The target was a phosphopantetheine-binding protein from Actinomycetes.

Target sequence: MDGLPLTSSGKLDRNALPAPEQSTTATGRGPRDHTEEVLCRLFAELLGVDEVGIDVDFFEHGGHSLLATRLIGRIRKELKVDVKVTMVFRSPTVAQLAAQIEKLSTSSRPQLRPMNV

Starting nanobody, numbered sequentially along its chain: QVQLQESGGGLVQAGGSLRLSCAASEHIPNLIGVGWFRQAPGKEREFVAAINLFRGATYYADSVKGRFTISRDNAKRTQYLQMSSLKPEDTAVYYCAAVTEDSQAGEDDYADYWGQGTQVTVSS

Folding the sequences together gives this model.
Amino acid sequence: MDGLPLTSSGKLDRNALPAPEQSTTATGRGPRDHTEEVLCRLFAELLGVDEVGIDVDFFEHGGHSLLATRLIGRIRKELKVDVKVTMVFRSPTVAQLAAQIEKLSTSSRPQLRPMNV
Amino acid sequence: QVQLQESGGGLVQAGGSLRLSCAASEHIPNLIGVGWFRQAPGKEREFVAAINLFRGATYYADSVKGRFTISRDNAKRTQYLQMSSLKPEDTAVYYCAAVTEDSQAGEDDYADYWGQGTQVTVSS
């Protein structure tokens, strides 16, 4: 059983994050494909709301930079893509982010990693 | 190695104020977020406040809204947590945190860099 491991040193348990309790309905358009469905679920979970539409901006609805790192980790695990945090900042809605993820899945990603800091 | 160092913790009476500081030992390239978390004895670490450096927005846990203010001095590479109207329930070790564009944090992690923590104790 490989659950989400949280250690006592330096990492937060998901149960330790005070999520706002929300009962709001979906806002706007619904998901149009599998990628958007996954992202809507993740946005809703992390933002503490029941549903989100694909045009909801993560950062305008309680998302912050540190919560975005959890989103990125979940995306990497569930969609098997190497997404950077900056992608969420530049494409903060489900629709925008899904489009960027699709580009990563279908193109050769440059291996221009920073060689040194 | 980048290291974050908190300071400013201590003992304070309920209703009092305290200002925490967190300084980075060197420049963190591509920094996009900073924040504070806290952990009371026997409890899980919980979110307190954050700054989205890309958008300039601030965020607070409901339990501290209106009482705590996060800010940052980029020239000094230091973020601050101004705490006012402190309650015994605010007693915890407070940790600062930072995240970069290249974050490799896992699905249950919030940050690339963490401080060692500073104790805040609020007496009745």

Nothing here was measured: every structure and every effect on binding is a computed prediction.

Edited by I32P, Y59R, A105S and D108Y, the starting binder was predicted to bind far less strongly. No reliable complex emerged, so only the original contacts offered clues. Binder Ile32, in CDR1, had rested against target Val85 and Phe89, with its backbone hydrogen-bonded to Ser65. Binder Tyr59, in CDR2, had lain against target Gly62, Gly63 and His64 and hydrogen-bonded to the backbone of Phe59 and Gly63. Proline restricts the backbone and arginine lacks an aromatic ring, so either could have been costly. The starting binder remained the reference, the best design so far.

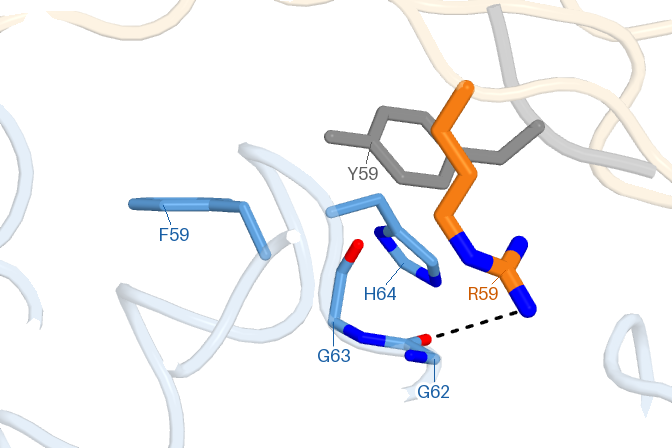
Y59R beside target Phe59, Gly62, Gly63 and His64, with the old side chain gray, the new one orange and target residues blue. Only one of the repeated predictions is pictured each time, with dashes for its possible hydrogen bonds; the description keeps to bonds found in a majority of the models.

The replacements V34S, L53V, Y59R and S103R were judged likely to be highly detrimental to binding relative to the reference. The binder's placement was again uncertain. Its Val34 and Leu53 had only grazed the target, whereas Ser103, in CDR3, had made a backbone hydrogen bond to target Arg76. Arginine at 103 would bring like charges together, although the loss of binder Tyr59 was an equally plausible cause.

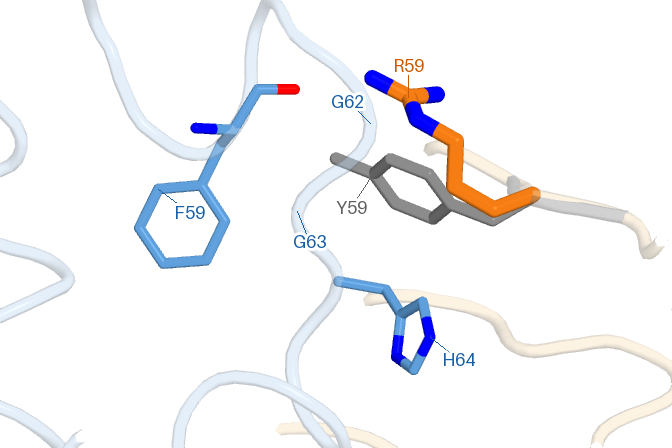
Y59R laid onto the reference pose, near target Phe59, Gly62, Gly63 and His64.

G35R, Y59K, V99M and G106R together lowered predicted affinity sharply and left the binding geometry unresolved. Binder Val99, in CDR3, had fitted against target Ser65, Leu66 and Thr69, while the binder's Gly35 lay at the edge of target Leu66 and its Gly106 near Thr69 and Gly73. Long side chains may have found no room there, and the added positive charge probably suited this arginine-rich surface poorly.

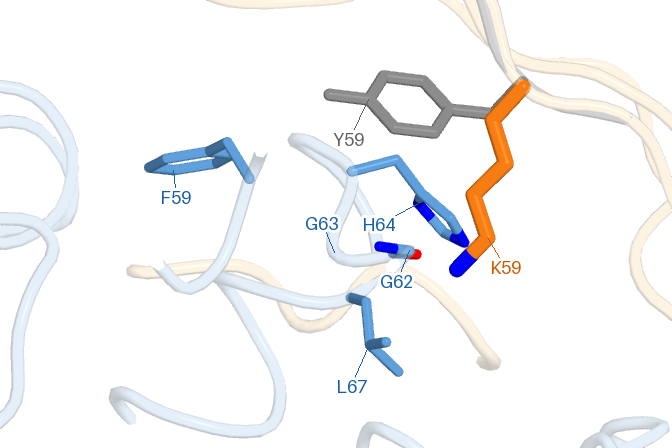
Y59K laid onto the reference pose, near target Phe59, Gly62, Gly63, His64 and Leu67.

With I32D, G33R and V99I, the binder was expected to hold the target much less strongly. The model found no convincing arrangement. Aspartate at binder position 32 would place a charge against the nonpolar Val85 and Phe89 of the target, and arginine at 33 would add bulk beside target Ser65. The milder replacement at 99 could not be judged separately.

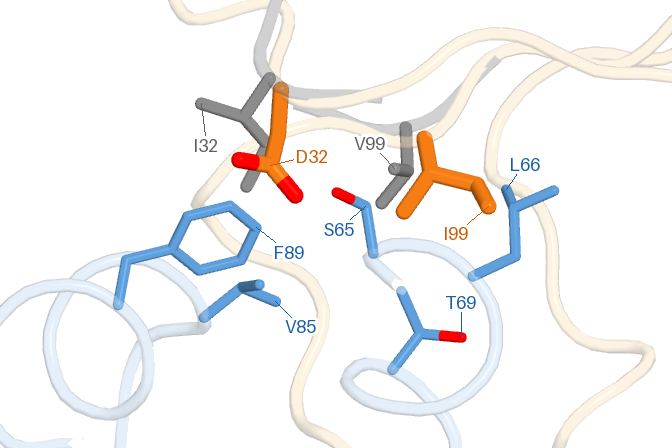
I32D and V99I laid onto the reference pose, with target Ser65, Leu66, Thr69, Val85 and Phe89.

R55M, S103H and Y110Q were, as a set, predicted to be very harmful to binding. No dependable pose was obtained. Binder Arg55, in CDR2, had formed a salt bridge with target Asp57 and leaned on Phe59. Binder Tyr110, in CDR3, had covered target Leu66 and Arg70, with hydrogen bonds to Arg70 and, through its backbone, Thr69. Methionine cannot form a salt bridge, and glutamine lacks the broad surface of a ring.

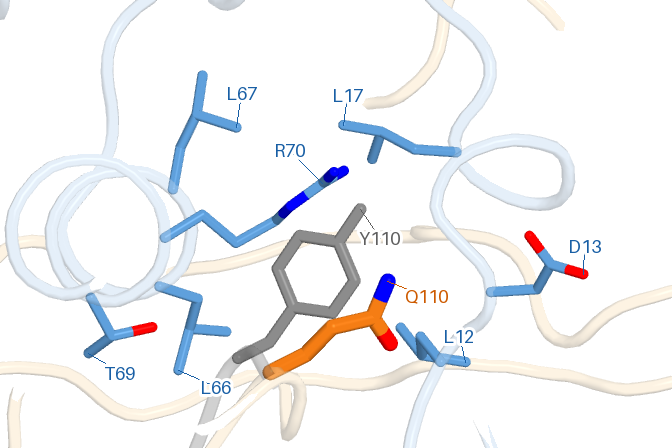
Y110Q laid onto the reference pose, with target Leu66, Leu67, Thr69 and Arg70 among the residues drawn.

The pair G33A and N52D raised predicted affinity, and the binder shifted on the target. Its Ala33 brushed target Leu66 as well as Ser65, and its Asp52, in CDR2, met Ser65 while keeping the contact asparagine had made with Phe89. Binder Ile32 and Phe54 both gained target Thr86, and binder Ala50 moved from His64 to Leu66. The hydrogen bond from binder Ile32 and the salt bridge from binder Arg55 were lost. A better overall fit may have outweighed those losses, though neither replacement was tested alone. This design became the reference.

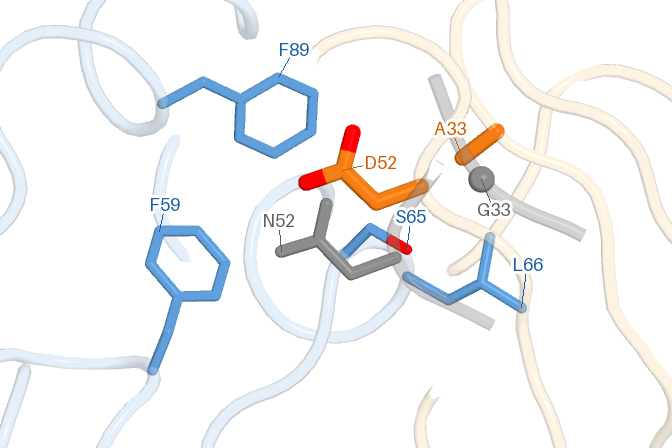
N52D and G33A with target Phe59, Ser65, Leu66 and Phe89.

Once edited by F54I and D109E, the new reference was predicted to bind less strongly. Binder Phe54, in CDR2, had spanned target Thr86, Phe89 and Arg90, but the smaller isoleucine reached only Phe89, and binder Asp52 lost Ser65. Binder position 109 stayed marginal to target Thr69 and Arg70. Reduced packing in this particular setting may have accounted for the decline, and the design was set aside.

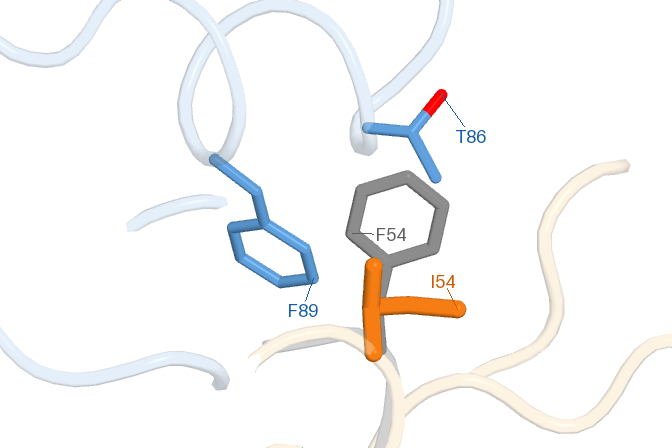
F54I beside target Thr86 and Phe89, with the old binder laid onto the new pose.

I32L, S103R and D109F were likely, by prediction, to be severely detrimental, and the complex could not be modelled with confidence. Leucine preserved the hydrophobic character of binder position 32, which faced target Val85, Thr86 and Phe89. The other replacements seemed more suspect, since they added a positive charge near target Arg76 and removed a negative one near Arg70.

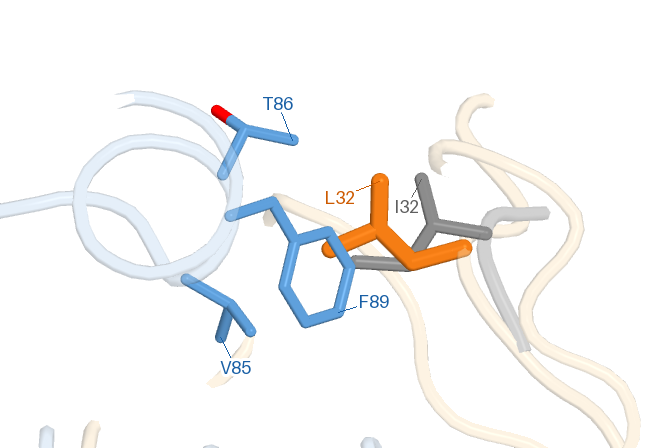
I32L laid onto the reference pose, against target Val85, Thr86 and Phe89.

Combining F54I, Q104E and E107P increased computed affinity. In CDR3, binder Pro107 gave up the glutamate's salt bridge to target Lys77 but stayed against Arg74 and Lys77, and the backbone hydrogen bond moved from Arg70 to Arg74. Binder Asp108 switched its salt bridge from target Arg70 to Arg74 and gained a backbone hydrogen bond to Arg70, while binder Val99 gained Thr69. Binder Glu104 only skimmed target Arg76, and Ile54 made no lasting contact. Proline may have steadied the loop in a useful shape, but its share of the gain was not isolated. All three replacements entered the reference.

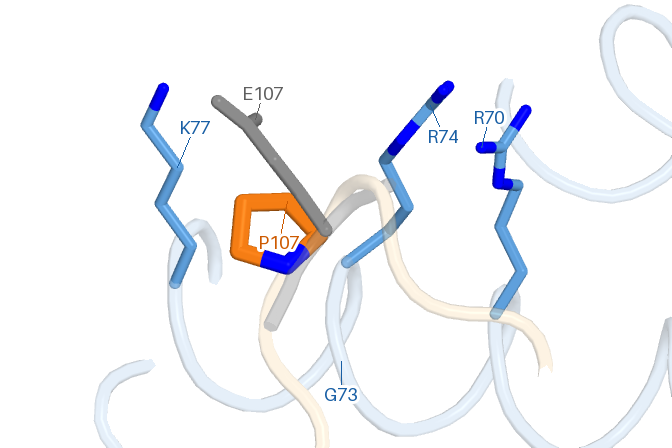
E107P with target Arg70, Gly73, Arg74 and Lys77.

When R55V, P107Y and D108E were introduced, the binder was expected to bind far more weakly. It no longer had a well-defined position. Valine may have been too short to preserve the contact of binder Arg55 with target Phe59. In CDR3, a bulky tyrosine and a longer acid could have disturbed the fit against target Arg70, Arg74 and Lys77, even though the charge was conserved.

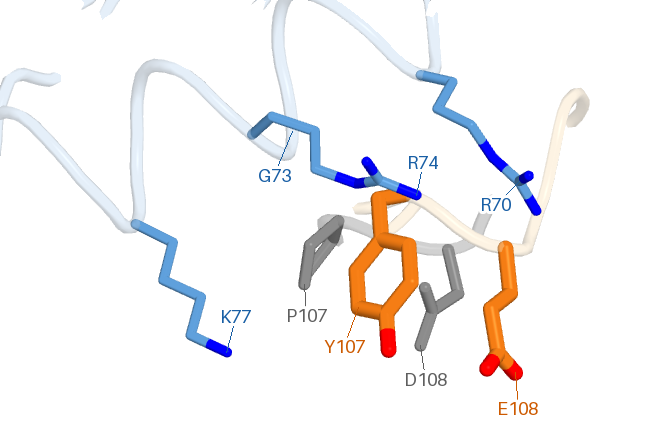
P107Y and D108E laid onto the reference pose, with target Arg70, Gly73, Arg74 and Lys77.

Relative to the reference, D52N, R55Y, P107S and Y110H were forecast to be strongly unfavorable. The resulting pose was too uncertain to interpret. The design undid the aspartate near target Phe89, removed the proline beside Arg74 and shrank the binder ring that had covered Leu66, Leu67 and Arg70. With binder Arg55 also replaced, no single cause could be assigned.

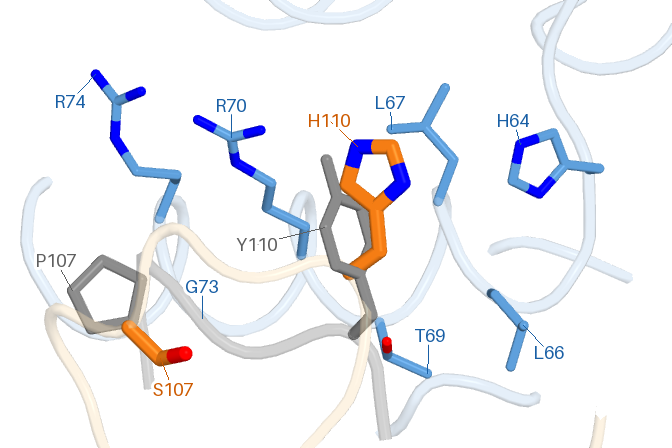
Y110H and P107S with target His64, Leu66, Leu67, Thr69, Arg70, Gly73 and Arg74.

I32L with A57S left predicted affinity about unchanged. Binder Leu32 kept target Val85 and Phe89 but not Thr86, and binder Glu101 lost its contact with target Lys84. Neither alanine nor serine at binder position 57 engaged the target steadily. The hydrophobic patch apparently accepted either leucine or isoleucine, and the reference was retained.

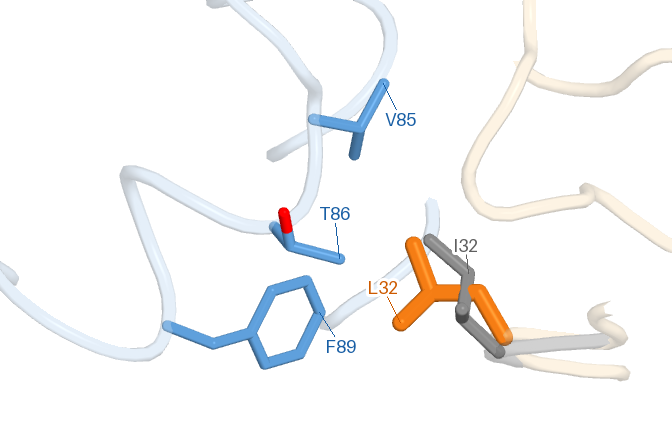
I32L against target Val85, Thr86 and Phe89, with the old binder laid onto the new pose.

Edited by I51F, R55Y, Y59P and V99P, the binder was modelled as binding less strongly. Its Tyr55 reached target Phe89 as well as Phe59, and its Pro99 kept Leu66 and Thr69. However, binder Pro59 held only His64 and lost target Phe59, Phe51 had no stable contact, and Pro107 lost its hydrogen bond to target Arg74. These losses may have outweighed the new packing, which included binder Ala33 and Phe47 against target Leu66. The design was not kept.

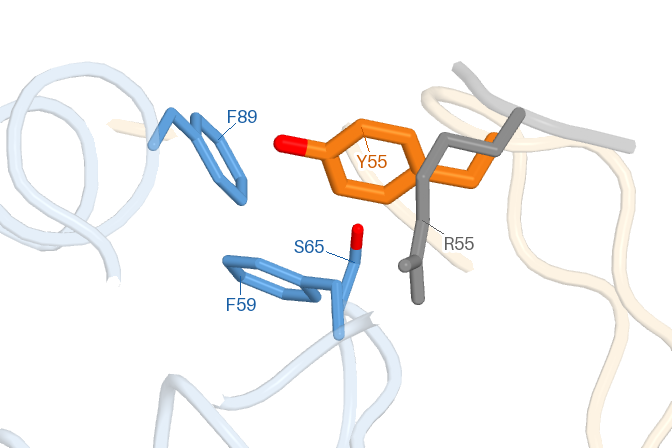
R55Y with target Phe59, Ser65 and Phe89, the old binder laid onto the new pose.

I32L, L53W, G56D and D109E were predicted to be beneficial relative to the reference. Binder Leu32 covered target Val85, Thr86 and Phe89 as isoleucine had, while Trp53 and Asp56, in CDR2, made no persistent contact. Binder Glu109 lost the aspartate's backbone hydrogen bond with target Arg70, as did the neighboring Asp108. The gains appeared elsewhere: binder Asp52 settled against target Ser65 and hydrogen-bonded to it, and binder Ile54 reached Thr86. The replaced residues' own contacts did not explain the improvement, which may have reflected a reshaping of CDR2. This design became the reference.

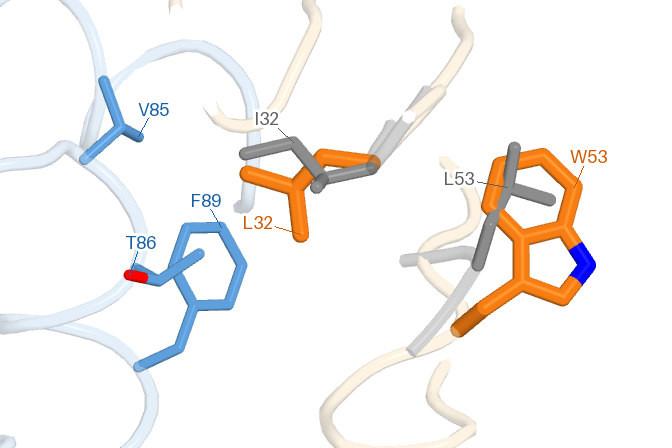
I32L and L53W, shown with target Val85, Thr86 and Phe89.

P107D and Y110H together brought a large drop in predicted affinity. Binder Asp107 gained a salt bridge to target Lys77 but lacked the proline's backbone hydrogen bond to Arg74. Binder His110 still lay against target Leu66, Leu67 and Arg70 and gained a backbone hydrogen bond to Thr69, but lost the tyrosine's bond to Arg70. Binder Asp108 also lost its salt bridges to target Arg70 and Arg74, and Ala105 its backbone bond to Arg76. The new ion pair apparently could not compensate for the disrupted network around it.

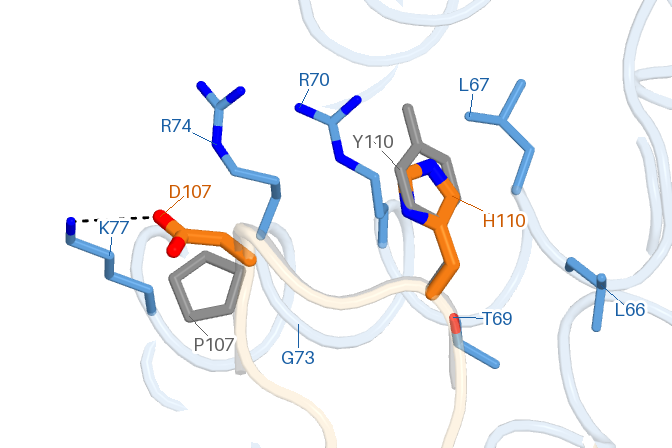
Y110H and P107D with target Leu66, Leu67, Thr69, Arg70, Gly73, Arg74 and Lys77.

Carrying R55Y, S103Y and Y110H, the binder was expected to bind much less strongly, and no trustworthy pose was found. In the reference, binder Arg55 had paired with target Asp57, lain against Phe59 and Phe89, and hydrogen-bonded to the Phe89 backbone. Tyrosine could offer packing but not the charge. The design also enlarged the binder residue beside target Arg76 and again removed binder Tyr110.

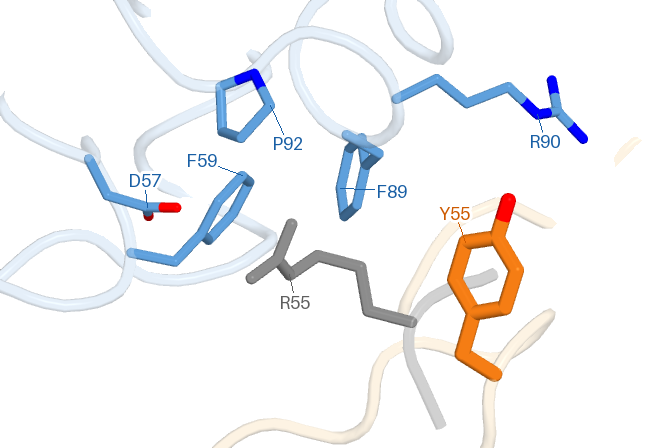
R55Y laid onto the reference pose, with target Asp57, Phe59, Phe89, Arg90 and Pro92.

A50N, V99N and Y110T were judged likely to be very detrimental to binding. Both asparagines kept their positions' packing and added hydrogen bonds, binder Asn50 to target Ser65 and binder Asn99 to Thr69. Binder Thr110, however, only touched target Arg70, losing the hydrogen bond and uncovering Leu66 and Leu67. The new polar bonds probably did not repay the lost hydrophobic cover or the cost of placing amides against target Leu66.

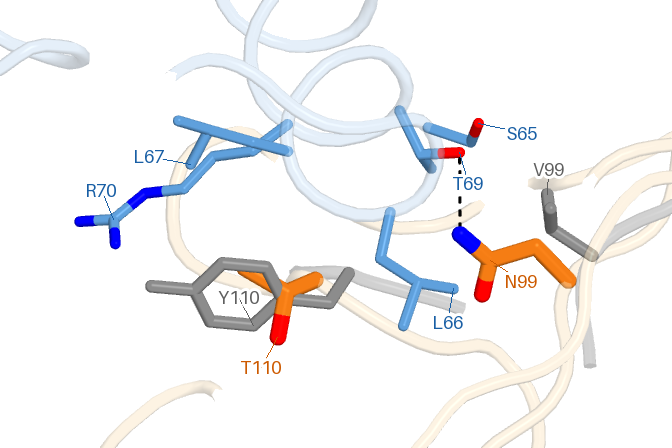
Y110T and V99N with target Ser65, Leu66, Leu67, Thr69 and Arg70.

The best design overall carried I32L, G33A, N52D, L53W, F54I, G56D, Q104E, E107P and D109E. It had a confidently modelled interface and was predicted to bind far better than the starting nanobody.

Final sequence: QVQLQESGGGLVQAGGSLRLSCAASEHIPNLLAVGWFRQAPGKEREFVAAIDWIRDATYYADSVKGRFTISRDNAKRTQYLQMSSLKPEDTAVYYCAAVTEDSEAGPDEYADYWGQGTQVTVSS

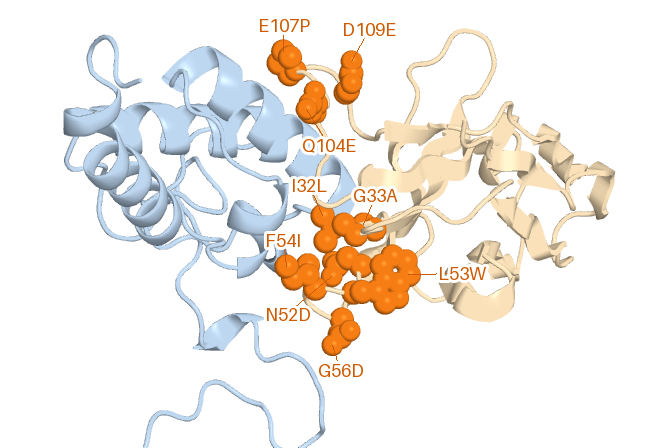
The final complex, with the target pale blue, the binder pale orange and side chains that differ from the start as orange spheres.

The predictions favored a binder that covered the target's two hydrophobic patches. Target Leu66 and Leu67 were best served by tyrosine at binder position 110, which also hydrogen-bonded to Arg70, with binder Phe37, Ala50 and Val99 surrounding Leu66. Target Val85, Thr86 and Phe89 suited leucine or isoleucine at binder position 32, supported by a hydrophobic residue at 54. Nearby, the favored binder residues were Asp52 at target Ser65, Arg55 at Asp57, and the aromatic Tyr59 and Phe47 at His64.

Along the target's basic face, the predictions favored an acidic CDR3 that offered backbone hydrogen bonds. Binder Pro107 lay against target Arg74 and Lys77, Asp108 paired with Arg70 and Arg74, Asp102 paired with Lys84, and the small Ser103 and Ala105 approached Arg76. The changes to avoid were added positive charge or bulk along that face, polar side chains against the hydrophobic patches, and loss of binder Arg55, Tyr59, Val99 or Tyr110. Because replacements always came in groups, these preferences were inferred from recurring patterns rather than established for any single residue.